The target was the DUF4258 domain-containing protein from Thermococcus.

Target sequence: MLMSKIILSEHAKLRLRERKIEIDEVHNVMEFPEMKFYDLKSGHFIAIGRRSVPNHWLILAYDDYGDVIEVITIIDTSKSLERGLLRKGRRLGGGFEYED

Starting binder sequence: RRKYSVLPYVFRGADGKLYVILEEVDPSLSEEELERIYEERYEEARRLFERLWGMPALEPVDEEEFDEVREIALALLAERQ

Here is the predicted structure of the unmutated complex.
């Protein structure tokens, strides 16, 4: 099993420094994500895992070139979405979201 | 004050993890329009999930997990703006 090399874009490096995220956290989420997204608009894959900081998610948007993975952006989020949006208009298994 | 809207097609893979096909949609769409789009495109999203990750799709059963997916999707959109 080959492990892809992970590189960071200049934008991702800036985000890493700004949010004081250790590179080991990025490698961990890339190797052991709790969730994976595929964004239809951008065509990027997204790996998502928890940080050691409680109630924080680390979100990595990346391109997979086979032997190299380039992390395009890094997002650290702890924010709840506005209550009305999260608690209205949702069905189990359906996933309806809107901004109130 | 930002406006954004998503349709997250959430699948539980056979490996027990959650996978999402994320579609950003026009934030002006009504709830009824969003339901219609979701119903029209759900099977296409399921097929894409199965193609991308090579496993059968299941649905999440936990409301808390679904809420977390929505938070993450909206945070992702907020950062892209």
């Amino acid at each position: 099993m080959l492990m892809s090399k992970i590189i960071l874009s200049e934008h991702a490096k800036l985000r890493l420094r700004e949010r004081k995220i250790e590179i080991d956290e990025v490698h961990n989420v890339m190797e052991f994500p709790e969730m994976k997204f595929y964004d239809l608009k951008s065509g990027h894959f997204i790996a998502i895992g928890r940080r050691s900081v409680p109630n924080h998610w680390l979100i990595l948007a990346y391109d997979d070139y086979g032997d190299v993975i380039e992390v395009i952006t890094i997002i650290d989020t702890s924010k709840s979405l506005e209550r009305g949006l999260l608690r209205k208009g949702r069905r189990l298994g359906g996933g309806f979201e809107y901004e109130d | 004050r930002r406006k954004y809207s998503v349709l997250p097609y959430v699948f539980r893979g056979a490996d027990g993890k959650l996978y999402v096909i994320l579609e950003e949609v026009d934030p002006s769409l009504s709830e009824e329009e969003l339901e219609r789009i979701y119903e029209e495109r759900y099977e296409e999203a399921r097929r894409l999930f199965e193609r991308l990750w090579g496993m059968p799709a299941l649905e999440p059963v936990d409301e808390e997990e679904f809420d977390e997916v929505r938070e993450i999707a909206l945070a992702l959109l907020a950062e892209r703006q």

All structures and effects described here came from computational prediction, and none was confirmed by experiment.

The first design introduced Y19→W, E31→K and E79→Q into the starting binder, the initial reference. Y19 had rested against target K36, E31 had no stable contact, and E79 had formed a salt bridge with target R15. The design ranked lower. The binder shifted, and Q79 kept a contact with target I75 but lost the bridge, although the three effects could not be separated.

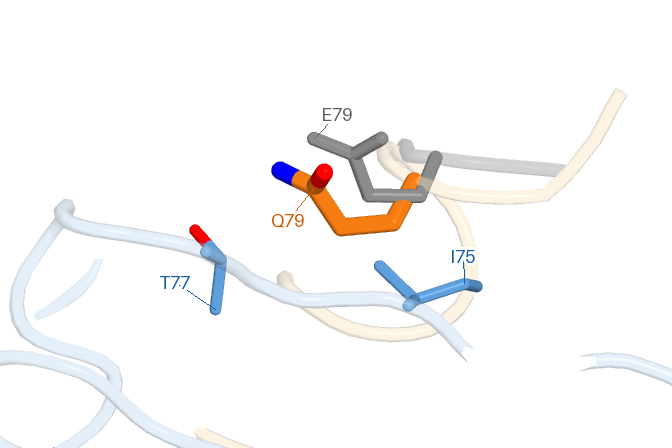
E79→Q near target I75 and T77, with the old binder overlaid on the new pose (old side chain gray, new orange, target residues blue). Only one of the repeated predictions is pictured each time, with dashes for its possible hydrogen bonds; the text goes by what most predictions agree on, which may be fewer bonds.

The next design combined L34→V, L52→G and E71→F. L34 had no regular partner, L52 had lain against target Y38 and F45, and E71 against target L81. Binding was predicted to weaken greatly. In a shifted pose, F71 met target I46, A61, T73 and I75. Glycine left the aromatic patch without its leucine and may also have loosened the binder's first helix.

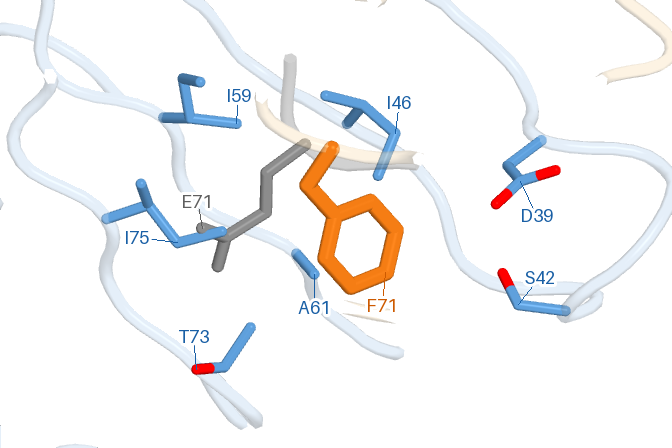
E71→F with target I46, A61, T73 and I75, the old binder overlaid on the new pose.

R1→L, L22→Y and L76→V followed. R1 had grazed target E99, L22 had touched target F37 while pairing with the adjacent backbone, and L76 had met target I46. The ranking was essentially unchanged. Although the pose moved, Y22 preserved the backbone pairing and hydrogen-bonded to target D39, while V76 found target I59, suggesting some latitude in hydrophobic size.

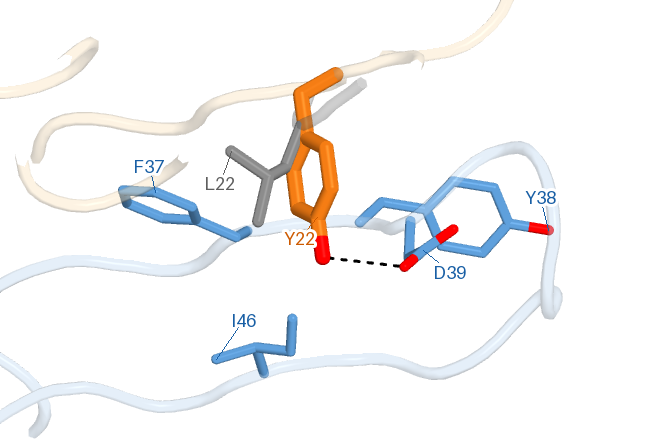
L22→Y beside target F37, Y38, D39 and I46.

W53→D was paired with R70→Q. W53 had covered target K36, F37, Y38 and F45, whereas R70 only brushed target R87 and F96. The design underperformed severely in silico, and the binder could not be placed reliably. Exchanging a broad aromatic ring for a small charged group on a largely hydrophobic patch was a plausible cause.

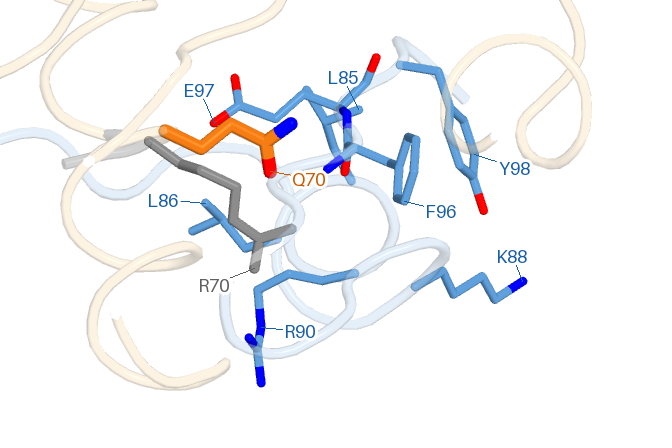
R70→Q near target L86, R90 and F96, overlaid on the reference pose.

Another design carried I21→Y and W53→Q, altering a contact with target Y38 and L40 as well as the tryptophan. It ranked far lower, again without a dependable binding arrangement. Both polar replacements of W53 had thus accompanied large losses, implicating the ring, though neither was tested alone.

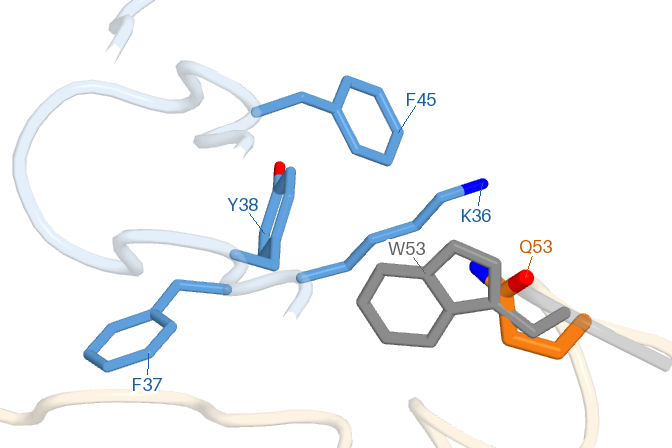
W53→Q with target K36, F37, Y38 and F45, overlaid on the reference pose.

The single substitution A78→R changed a second-helix residue with no consistent target contact. It was predicted to strengthen binding and entered the reference. R78 lay against target Y98 and hydrogen-bonded to it, and binder Y4 also gained contact with that ring. The long side chain apparently reached a surface inaccessible to alanine.

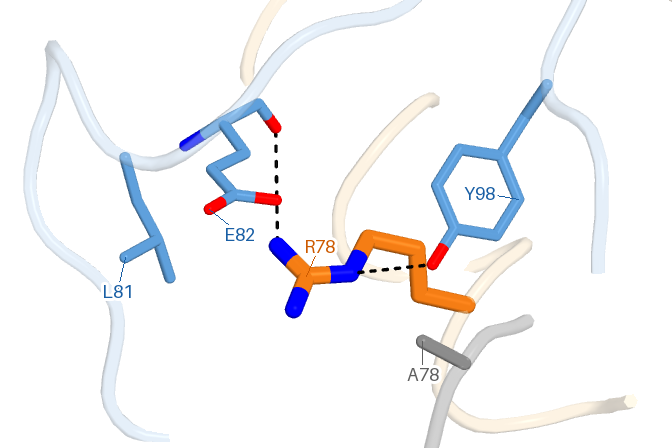
A78→R among target L81, E82 and Y98.

P8→F and E65→H came next. P8, in the first strand, had touched target G93 and F96, while E65 lacked a steady partner. This design outperformed the reference in silico and replaced it. F8 kept the same partners, H65 skimmed target M35, and binder F66 gained target L92. Removing proline may have favored strand pairing by freeing a backbone NH.

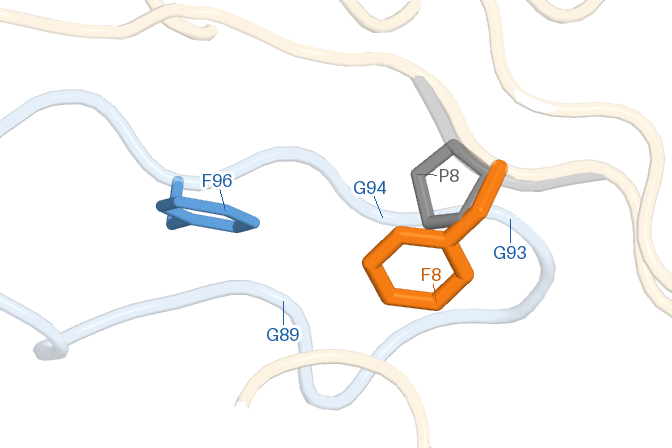
P8→F beside target G93, G94 and F96.

The following design contained R2→A, K3→W and L34→N. R2 and K3 had made only glancing contacts within target E97–E99, and L34 no lasting ones. Predicted binding hardly changed, and the reference stayed. A2 paired with the backbone of target Y98 and W3 met target E97, but binder F8 lost target F96, perhaps offsetting those gains.

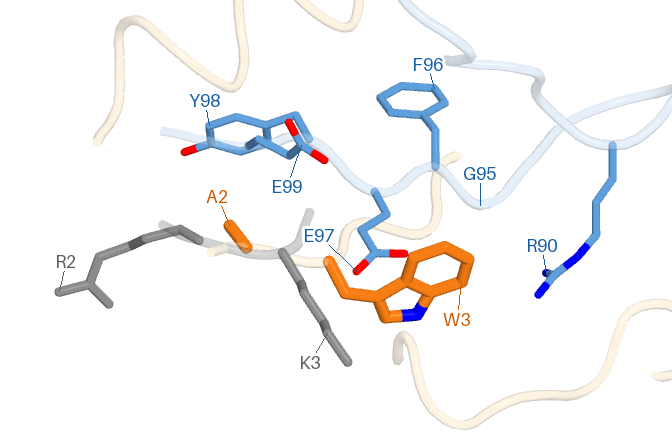
R2→A and K3→W alongside target E97, Y98 and E99.

I21→V, L74→Q and E79→A were then combined. I21 had touched target L40, and L74 target L86 and F96; E79 had bonded to target H11, T73 and R15. The design ranked level with the reference, which was retained. V21 kept target L40, Q74 kept F96 and A79 kept only I75. The polar network around E79 therefore appeared dispensable in this combination.

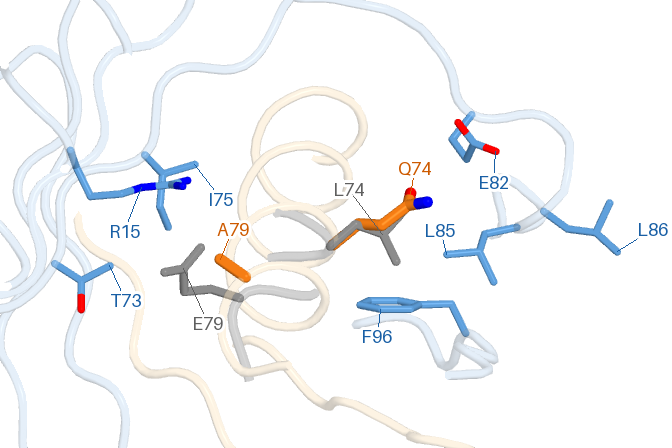
L74→Q and E79→A with target R15, T73, I75, L86 and F96.

In the design bearing Y4→E, S5→T and E23→D, the first two residues had loosely bordered target F96–Y98, and E23 had touched target L40. The substitutions were predicted to stabilize the complex and were carried forward. Backbone hydrogen bonds now joined binder R2, E4 and V6 to target D100, Y98 and F96, respectively. T5 met target E97, and D23 retained L40. Threonine's preference for strands may have encouraged this extended pairing.

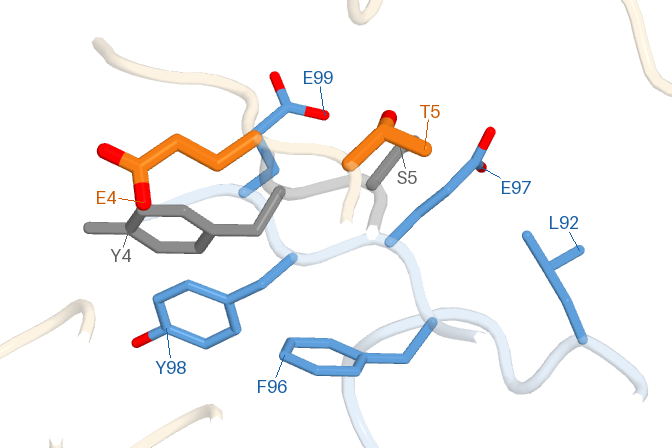
Y4→E and S5→T along target F96, E97, Y98 and E99.

L18→E, E71→Y and A73→F were applied to this reference. L18 had touched target M35 and paired with K36. E71 had sat among target W57, E82, R83 and L86, forming a salt bridge with R83, and A73 had faced target F96. Binding was predicted to weaken. E18 held its neighbors only loosely and neither new ring found a stable partner, suggesting poor accommodation of the added charge or bulk.

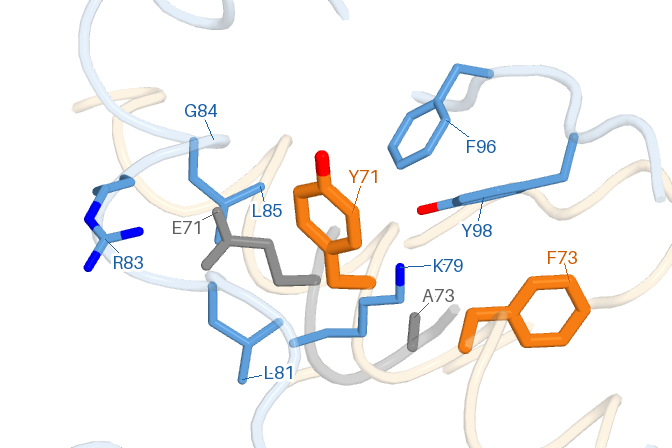
E71→Y and A73→F near target L81, R83, L85 and F96.

Y19→D alone replaced the ring resting against target K36. The design ranked lower. D19 formed a salt bridge and a backbone-directed hydrogen bond with that lysine, but binder L18 lost its own backbone bond to it. Aspartate is a poor strand former, and charge pairing probably did not compensate for the disturbed strand.

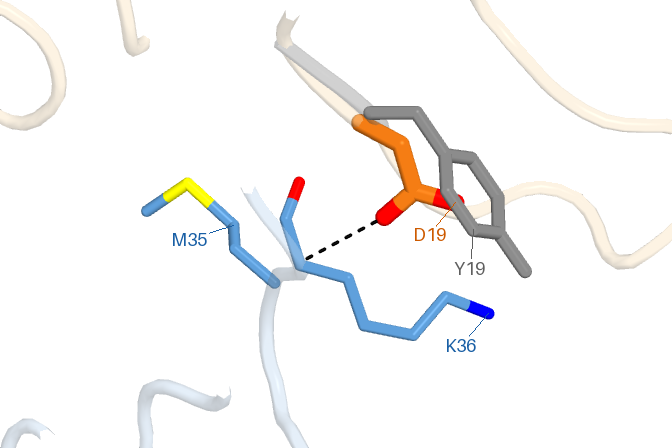
Y19→D beside target M35 and K36.

A further design joined R2→V, V20→D and L74→F. R2 had paired with target D100, V20 had paired with target K36 and Y38 while touching F37, and L74 had nestled among target L85, L86, F96 and Y98. Predicted binding was severely impaired, and no trustworthy pose emerged. A charge buried beside target F37 was a likely contributor, although crowding by F74 could not be excluded.

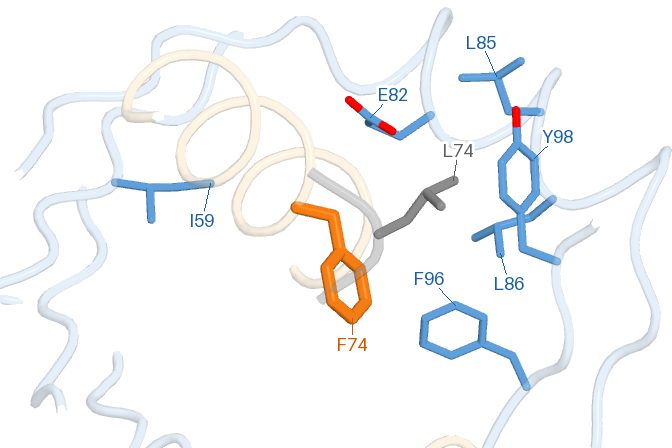
L74→F among target L85, L86, F96 and Y98, overlaid on the reference pose.

L18→E and E71→Y recurred with R78→M, which replaced an arginine now touching target L85 and salt-bridged to E82. The design underperformed in silico. Y71 made extensive contacts, including hydrogen bonds to target T77 and S78, and M78 met target Y98. These seemingly failed to offset the loosened strand at E18 and the lost bridges to target E82 and R83.

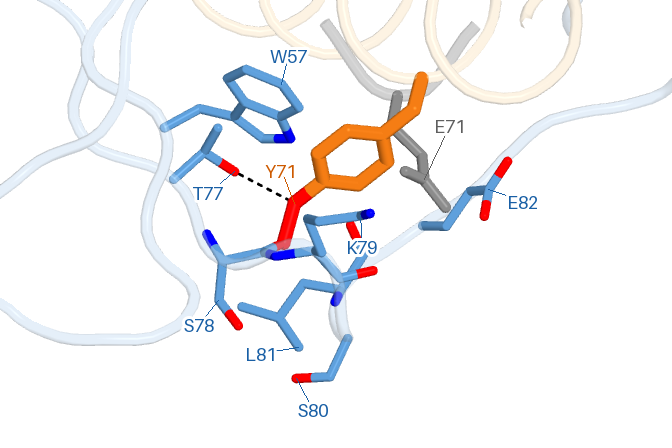
E71→Y with target W57, T77, S78, K79, L81 and E82.

F8→Y, Y19→D and E79→F were examined together. F8 had lain over target G94 and G95, bonding to the G94 backbone; Y19 and E79 had engaged target K36 and the R15 region. The design ranked much lower. Y8 kept its contacts, but binder L18 again lost its backbone bond, and F79 retained only target I75. Because E79→A had been tolerated, added bulk was more suspect than the missing polar bonds.

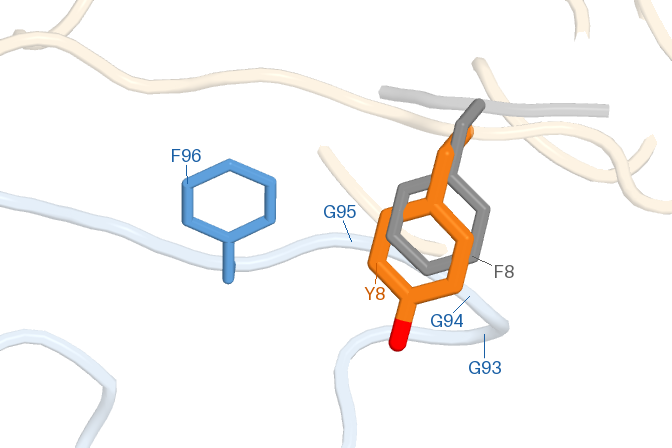
F8→Y against target G93, G94, G95 and F96.

F8→Y was also combined with R70→A and R80→Q. R70 had touched target L86, R91 and F96 and hydrogen-bonded to the backbone of L92, G93 and G95. R80 had formed a salt bridge with target D39. The complex was predicted to be strongly destabilized. The pose shifted, A70 met target F37, Q80 turned to target R15, and Y8 scarcely reached the glycine-rich loop. Losing the arginine's hold on that loop may have mattered most.

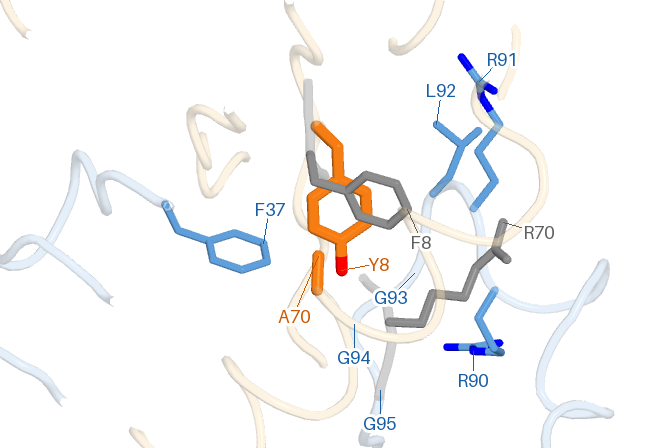
F8→Y and R70→A with target F37, R91, G93, G94 and G95.

The same arginines, facing the target loop and target D39, then received R70→W and R80→E. This pair was predicted to impair binding. W70 retained target F96 but none of the loop hydrogen bonds, so bulk appeared an inadequate replacement for arginine's donors. E80 placed a negative charge near target D39, probably turning attraction into repulsion.

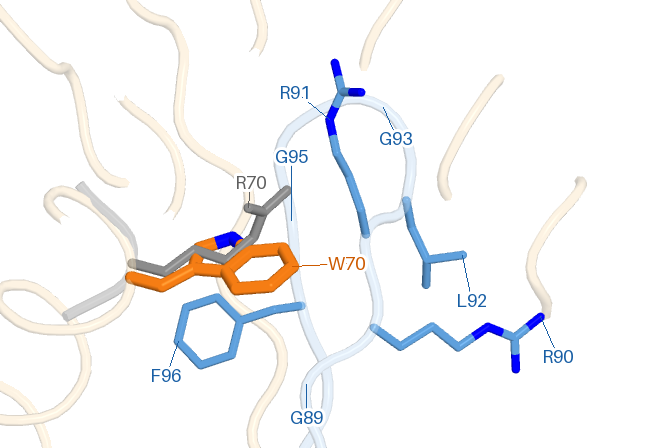
R70→W near target R91, L92, G93, G95 and F96.

R1→D and R80→H altered residues salt-bridged to target E99 and D39, respectively. The design ranked below the reference. D1 hydrogen-bonded to target D100 but brought like charges together, binder R2 lost its backbone pairing, and H80 only grazed target D39. Both acidic sites seemed better served by a long, positive side chain.

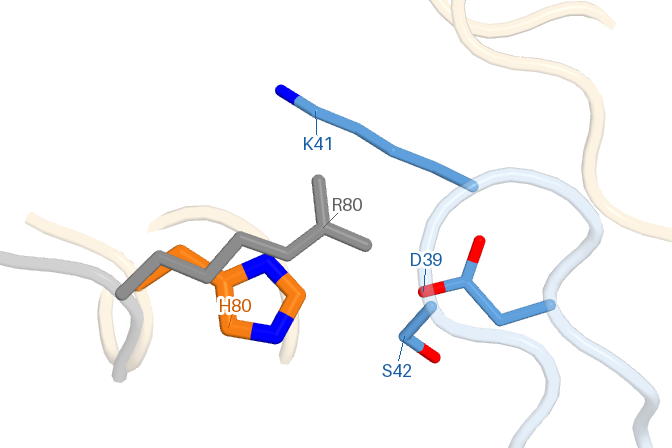
R80→H near target D39, K41 and S42.

Another design introduced R2→K, E4→Y and E31→Q. R2 and E4 had paired with the backbone of target D100 and Y98, while E31 had no persistent contact. Binding was predicted to improve, and all three substitutions were kept. Both backbone bonds survived, the restored Y4 rested against target Y98, Q31 hydrogen-bonded to target R90, and binder K3 gained target E99. The benefit plausibly came from adding side-chain contacts to an established strand pairing.

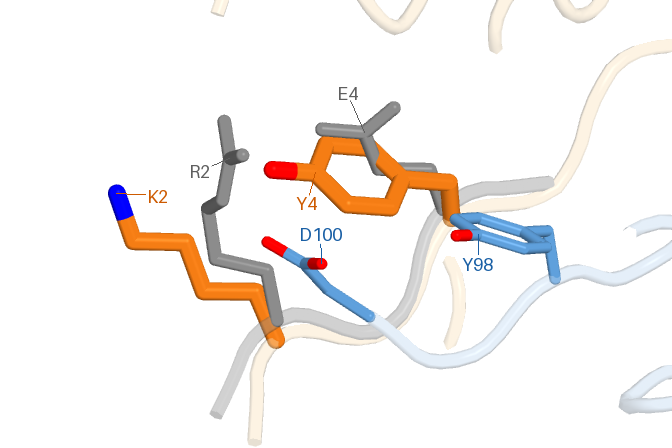
R2→K and E4→Y alongside target Y98 and D100.

This design was the best overall, ranking far above the start with a confidently predicted interface. Its net substitutions were R2→K, S5→T, P8→F, E23→D, E31→Q, E65→H and A78→R.

Final binder sequence: RKKYTVLFYVFRGADGKLYVILDEVDPSLSQEELERIYEERYEEARRLFERLWGMPALEPVDEEHFDEVREIALALLRERQ

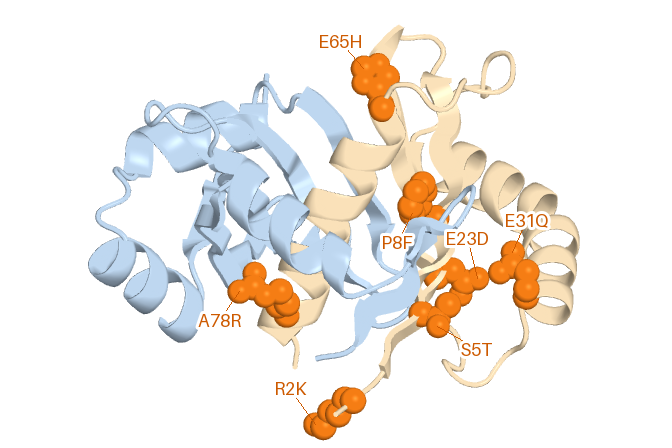
The final complex, with the target pale blue, the binder pale orange and side chains differing from the start as orange spheres.

The predictions favored a binder that paired backbones with two target segments: binder positions 2–8 with target G94–D100, and positions 18–22 with target K36–L40. Strand-compatible residues suited both, notably T5, F8, L18, Y19 and V20. Target F37, Y38 and F45 appeared to need hydrophobic cover from binder V20, L52 and especially W53, while binder I72 and L76, on the second helix, lay against target I59 and its neighbors.

Around this core, the predictions favored arginine at binder position 70 for the target's glycine-rich loop, at 78 for target E82 and L85, and at 80 for target D39, with glutamate at 71 opposite target R83. Positions 21, 22, 74, 76 and 79 accepted certain replacements. The changes to avoid were acidic residues at binder positions 18–20 or facing target acids, polar or tiny residues at 52–53, and aromatic rings at 71, although most of this evidence came from combined substitutions. New contacts seemed to offer little when they came at the expense of backbone pairing.